User: The target is a C-type lysozyme inhibitor domain-containing protein from Thiolapillus brandeum, possibly just one domain of it. Where does this 93-residue minibinder sit on it?

Target sequence: MIRKGLPILALAALMGGCSAMPPARQIHYRCDNDYPLRVELDGQQARIHLHDRTLVLPRRPDMKGERYVSDDRQQLFLRKGDQAVLAVSAGHGILRCTEVP

Starting binder: QEEEEEEEEEEEEEEELYEKMFEMILRLMEIFKKSMESLDKAITSLEKKLSKTGGKDKKIEREIEELQRLYRRNMTQFIDLAEEILEQFARSQ

A model of the two together, with the target as the first chain:
């Protein structure tokens, strides 16, 4: 393996694999009843930080717009401009959120 | 130039459709939110009642459980309908 010049290729593959992921974008929202929400987006999933837990929702493919839904369809996060909707079946209900600076 | 114009027109149409869908989901959310808030208030009121009995009234416990089931059904219905709206948009692409 090493004697075939693969060390350079293997190193490049590792570097490419590790450094290809863009950093997560962090967005802060103010939701209904002044509930604060911090969301991290990396293009493939949304990490949604609630007071009591963090949700990880995969992005739905094949669609313009930002739509994130749990596999069991009990949680939904949608984004459009500075507006968002968060639905969480356990504890938080349905929140309308507006992005804050 | 002709391909560039067509591509811009398609992007504008897609954005317009997503805007309409998001608007529909917001309206749907307001309906479900009112129903769920009413259920949540009823649950909270019964939980206070149950606390005053020392947590020992089985009739109140069952009533709370029923309202909690209704609350979860409302959430599932909202998410399912919102997903159906978004799936219609995806098919129109």
């Amino acid at each position: 393996m090493i004697r075939k010049g693969l060390p350079i290729l293997a190193l490049a593959a590792l570097m490419g694999g590790c450094s290809a992921m863009p950093p997560a974008r962090q967005i802060h929202y103010r939701c209904d009843n002044d509930y604060p929400l911090r969301v991290e987006l990396d293009g493939q999933q949304a990490r949604i930080h609630l007071h009591d837990r963090t949700l990880v929702l995969p992005r739905r493919p094949d669609m313009k717009g930002e739509r994130y839904v749990s596999d069991d369809r009990q949680q939904l996060f949608l984004r459009k401009g500075d507006q968002a909707v968060l639905a969480v079946s356990a504890g938080h209900g349905i929140l309308r959120c507006t992005e804050v600076p | 130039q002709e391909e560039e114009e067509e591509e811009e027109e398609e992007e504008e149409e897609e954005e317009e459709l997503y805007e309409k869908m998001f608007e529909m989901i917001l309206r749907l959310m307001e309906i479900f939110k009112k129903s769920m808030e009413s259920l949540d208030k009823a649950i909270t009121s019964l939980e206070k009642k149950l606390s005053k009995t020392g947590g020992k009234d089985k009739k109140i416990e069952r009533e709370i459980e029923e309202l909690q089931r209704l609350y979860r059904r409302n959430m599932t219905q909202f998410i399912d309908l919102a997903e159906e709206i978004l799936e219609q948009f995806a098919r129109s692409q």

Expert: Two binder helices lie across the target's strands and neighbouring loops. The site includes the target's hydrophobic L78, V85, A87 and I94, basic K64, R67, R73 and K80, and acidic D32. All structures and binding effects here are predictions, not measurements. Each candidate is compared with the baseline, the best design so far.

User: What do K33->Y and F78->M do together?

Expert: Predicted binding is reduced. Binder position 33 trades its salt bridge with target D32 for packing against target G93 and I94. Methionine at 78 keeps target I94 but loses A87, and the binder shifts. Either mutation could be responsible.

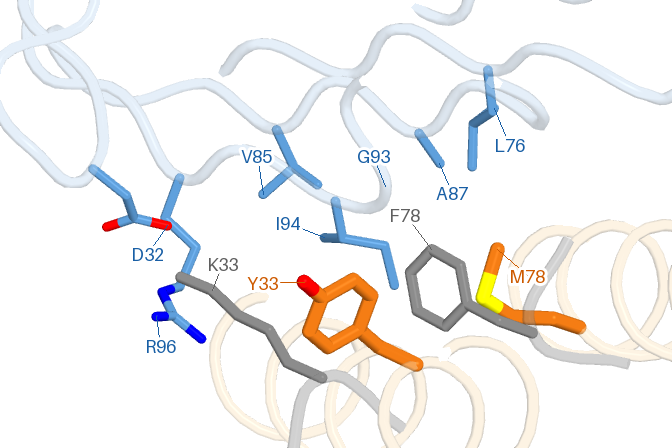
K33->Y and F78->M near target D32, A87, G93 and I94, with old side chains gray, new ones orange and target residues blue. Dashes in these pictures mark polar contacts in a single prediction; the discussion ignores those that don't recur across predictions.

User: What about F32->Y?

Expert: Predicted binding is essentially unchanged, so the baseline stays. Either ring only grazes target I94, and the added hydroxyl finds no evident partner.

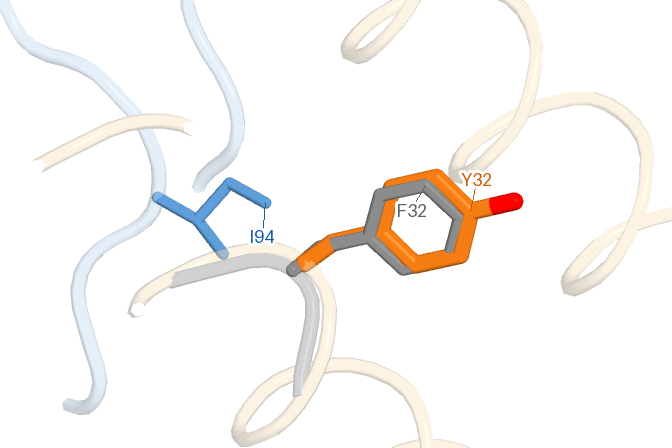
F32->Y beside target I94.

User: And E83->D with F89->A?

Expert: This candidate is about level by the score and is not kept. The shorter acid at 83 still pairs with target R73, while exchanging target R60 for R67. Alanine at 89 gives up only faint contact with target M63 and K64.

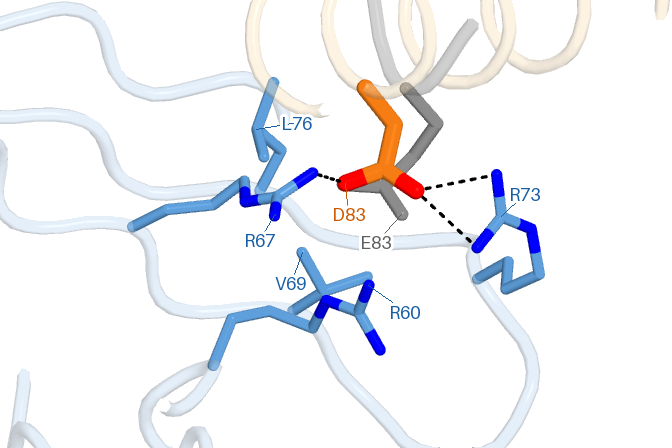
E83->D among target R60, R67, V69 and R73.

User: How does E83->N fare?

Expert: It is predicted to improve binding, and it joins the baseline. The neutral amide still rests against target R73, but the salt bridges to target R60 and R73 go, as does contact with V69. These losses do not explain the gain.

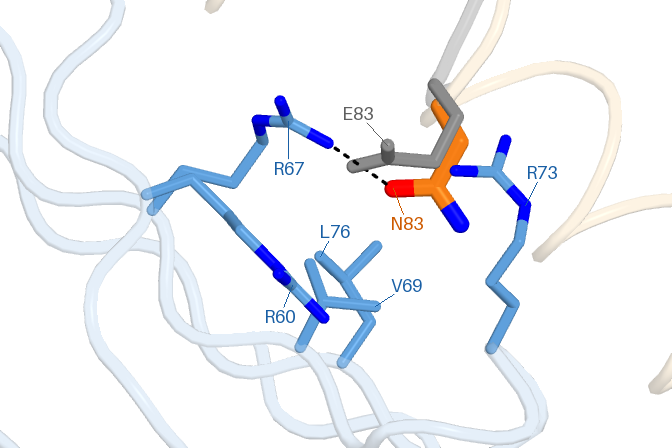
E83->N among target R60, R67, V69 and R73.

User: What happens with E87->K?

Expert: The predicted effect is negative. The binder's glutamate forms salt bridges with target R67 and R73, whereas lysine merely brushes target M63. Losing the acid beside these arginines is the likely cost, and a positive charge may add repulsion.

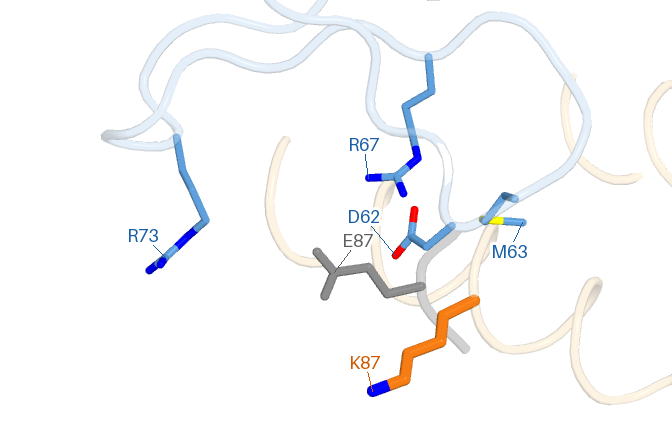
E87->K near target M63, R67 and R73.

User: What does F32->L do?

Expert: It is predicted to impair binding. Leucine packs against target I94 more than phenylalanine does, but binder K33 and M36 both lose their packing there. Since tyrosine is tolerated, an aromatic ring at 32 may help position these neighbours.

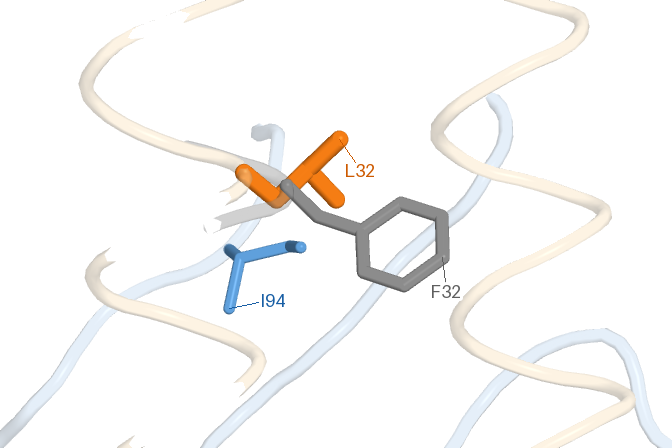
F32->L beside target I94.

User: How about F22->M with I25->V?

Expert: This candidate is inferior by the score. Binder F22 spreads across target L78, R79, K80, Q83, A84 and V85, while methionine reaches only L78. The shorter valine at 25 hardly meets target L78, which isoleucine packs against. Thinner packing probably matters, though the mutations' shares cannot be separated.

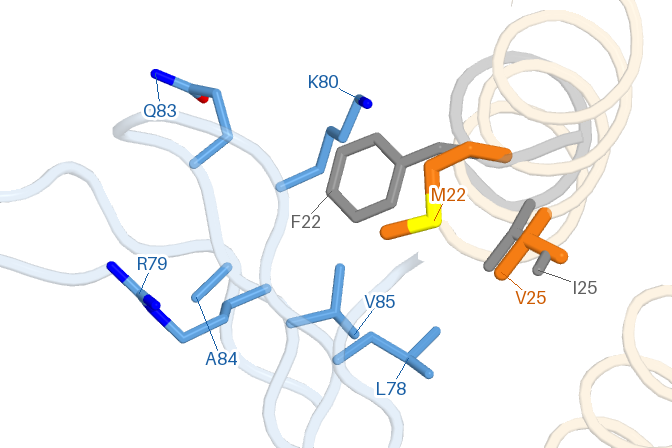
F22->M and I25->V near target L78, R79, K80 and V85.

User: And F78->I with A82->N?

Expert: The pair is predicted to diminish binding. The binder's ring at 78 covers target A87 and I94, but isoleucine only skims I94. Asparagine at 82, like alanine, scarcely reaches target L76. Losing the ring is a plausible cause, although the new polar group could contribute.

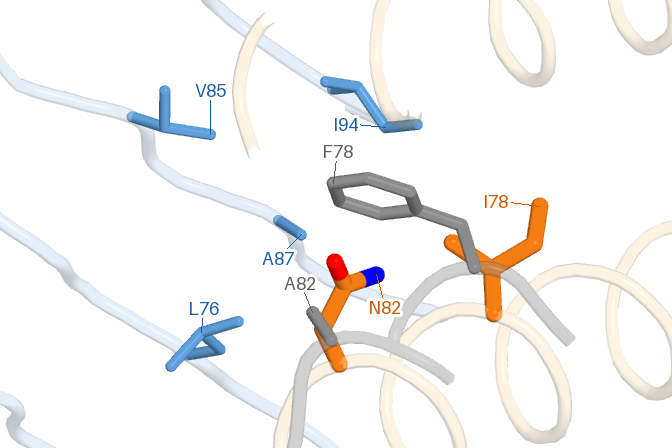
F78->I and A82->N near target L76, A87 and I94.

User: What comes of E87->A?

Expert: Predicted binding is reduced. The salt bridges to target R67 and R73 disappear, and binder N83 loses target R73, as it does with lysine at 87. Alanine adds no positive charge, which suggests that removing the acid is costly in itself.

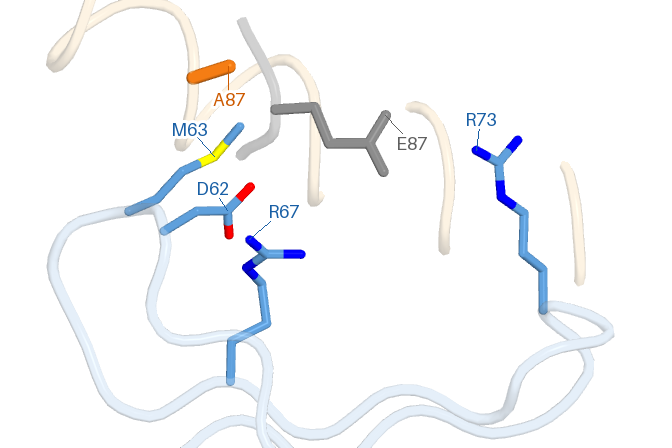
E87->A near target R67 and R73.

User: What about D80->L with L86->I?

Expert: The predicted effect is neutral, and neither is kept. Binder position 80 loses a marginal contact with target Q74. Isoleucine at 86 lets go of target M63 but retains R67 and L78, apparently enough to stand in for leucine.

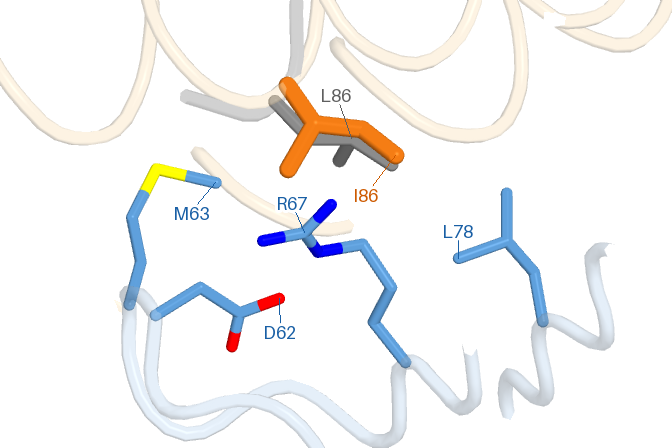
L86->I near target M63, R67 and L78.

User: How do M75->I and D80->E fare?

Expert: Predicted binding is improved, and both join N83 in the baseline. Isoleucine at 75 keeps target S89, G93 and I94 while losing A87 and V88, and binder I79 gains target S89. Glutamate at 80 has no lasting target contact. A stiffer side chain at 75 or glutamate's greater helix preference might help, but neither is tested alone.

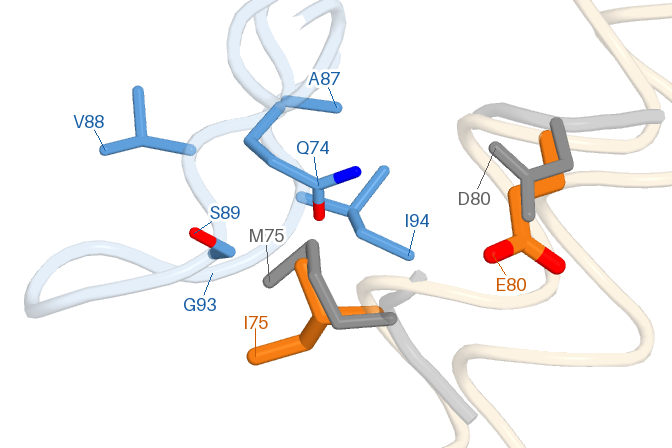
M75->I and D80->E near target Q74, S89, G93 and I94.

User: And E19->H with F78->L?

Expert: They are predicted to impair binding. Histidine adds a hydrogen bond to target K80, but leucine at 78 loses target V85 and A87 and barely reaches I94. Every candidate replacing binder F78 falls behind, which points to the ring, although each carries a second mutation.

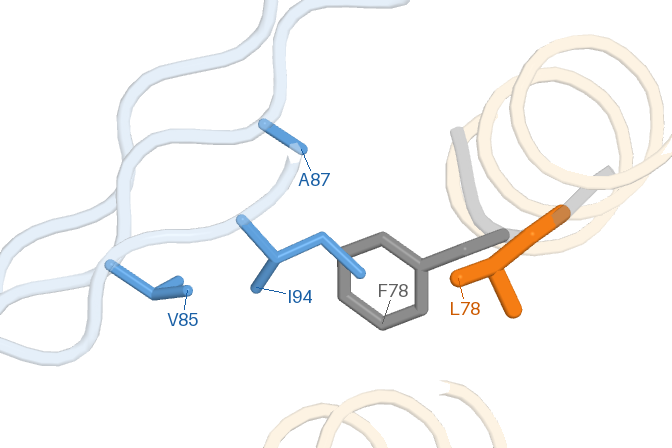
F78->L near target V85, A87 and I94.

User: What does E14->A do?

Expert: Predicted binding is about the same. Alanine lies against target K64 as glutamate does, so this contact seems not to need a charge.

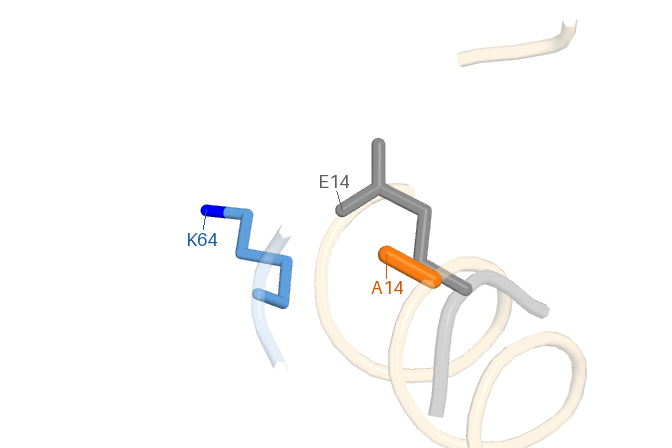
E14->A beside target K64.

User: What happens with M29->R?

Expert: It roughly ties by the score, so methionine stays. Arginine loses target V85 but gains a salt bridge to target D32 and a hydrogen bond to the backbone of target I94. Binder K33 loses those same polar interactions, so the apparent gain may be just a handover.

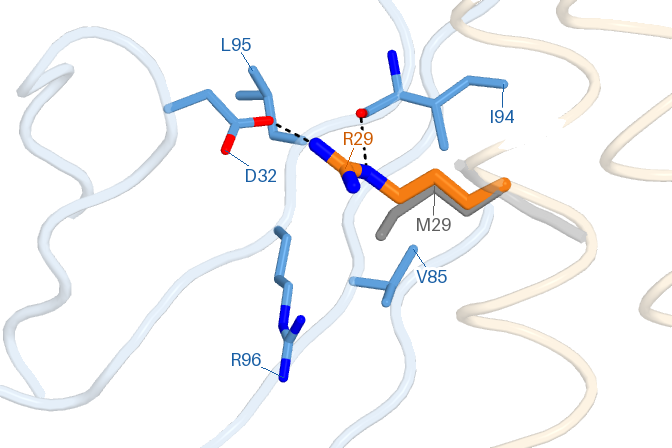
M29->R near target D32, V85, I94 and R96.

User: How about E14->K?

Expert: The predicted effect is neutral. Lysine makes only glancing contact with target K64. With acidic, neutral and basic residues comparable, binder position 14 appears permissive.

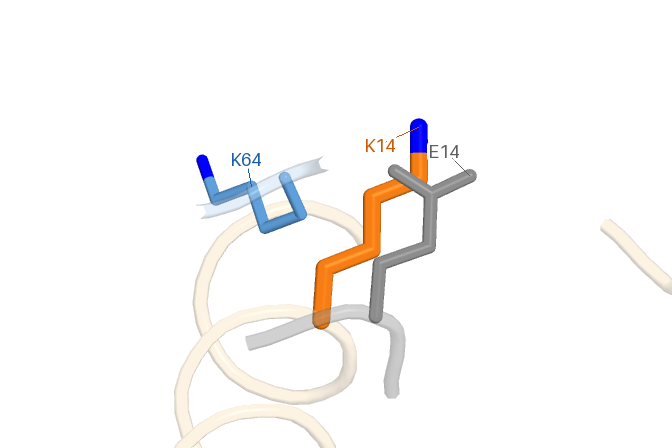
E14->K beside target K64.

User: And T76->N?

Expert: Predicted binding is effectively unchanged, and the baseline stands. Threonine brushes target Q74 and S89, and asparagine only S89, so there is probably little to lose.

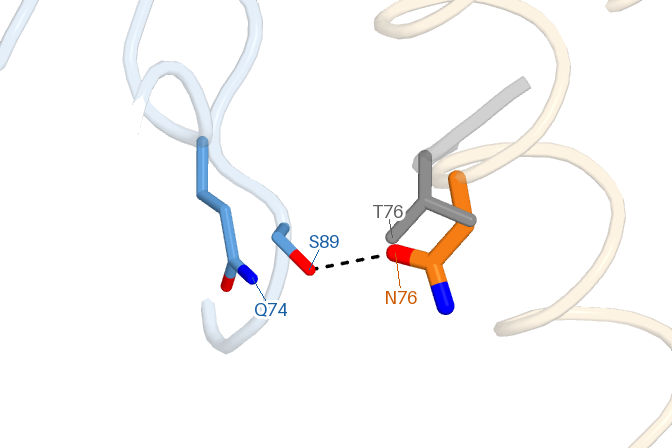
T76->N near target Q74 and S89.

User: What does F89->A do alone?

Expert: It is predicted to boost binding and is carried forward. Alanine still meets target M63. Binder E87 gains packing against target R67, and binder I79 trades target S89 for L76. Less bulk may let the second helix settle differently. The same mutation shows no benefit alongside E83->D on the starting design, so its value may depend on the surrounding sequence.

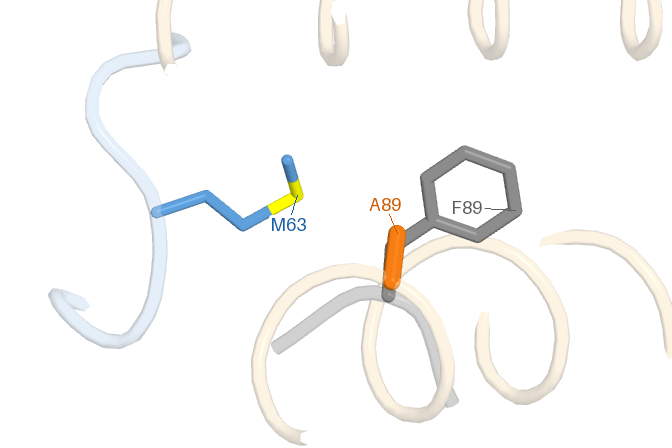
F89->A beside target M63.

User: What about Q93->S?

Expert: This candidate is comparable by the score and is not kept. The binder's terminal glutamine hardly reaches target M63, and serine makes no consistent contact.

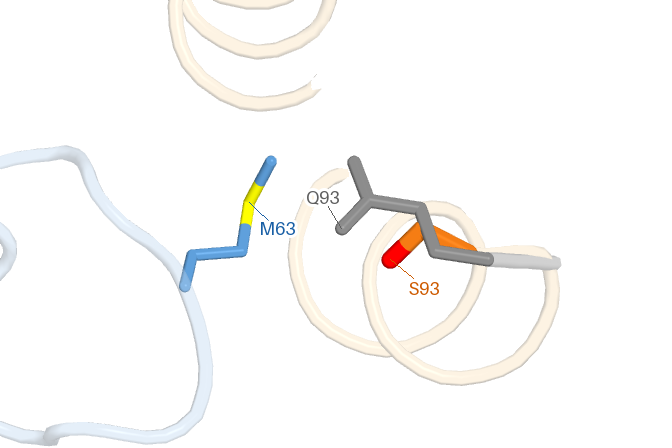
Q93->S near target M63.

User: Which design is best overall?

Expert: The one carrying M75->I, D80->E, E83->N and F89->A. Its predicted binding is far better than the starting design's, and its interface is modelled with confidence.

Final binder: QEEEEEEEEEEEEEEELYEKMFEMILRLMEIFKKSMESLDKAITSLEKKLSKTGGKDKKIEREIEELQRLYRRNITQFIELANEILEQAARSQ

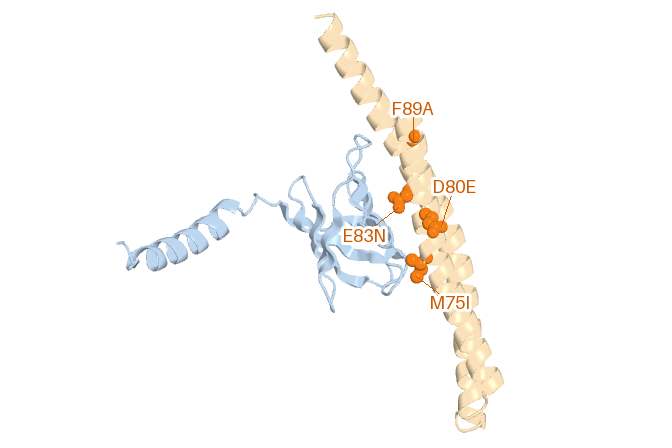
The final complex, with the target pale blue, the binder pale orange and side chains that differ from the start as orange spheres.

User: What does this target want from a binder?

Expert: The predictions favor broad hydrophobic cover of the strands, with aromatic rings at binder 22, over target L78 to K80, and binder 78, over target V85, A87 and I94. Isoleucine suits binder 25 and 75. These preferences all rest on paired mutations. Leucine or isoleucine serves at binder 86, and an aromatic residue is favored at 32.

Among polar positions, the predictions favor an acid at binder 87, facing target R67 and R73, but neutral asparagine at 83, which hydrogen-bonds to target R67 in the final model. Binder Y18 bonds to the target backbone, and a basic residue at binder 33 or 29 can pair with target D32. Small alanine is preferred at binder 89 in the final setting, while 14, 76 and 93 tolerate the substitutions tried.

The changes to avoid, by these predictions, are removing or reversing the charge at binder 87 and replacing the rings at binder 22, 32 or 78 with nonaromatic side chains.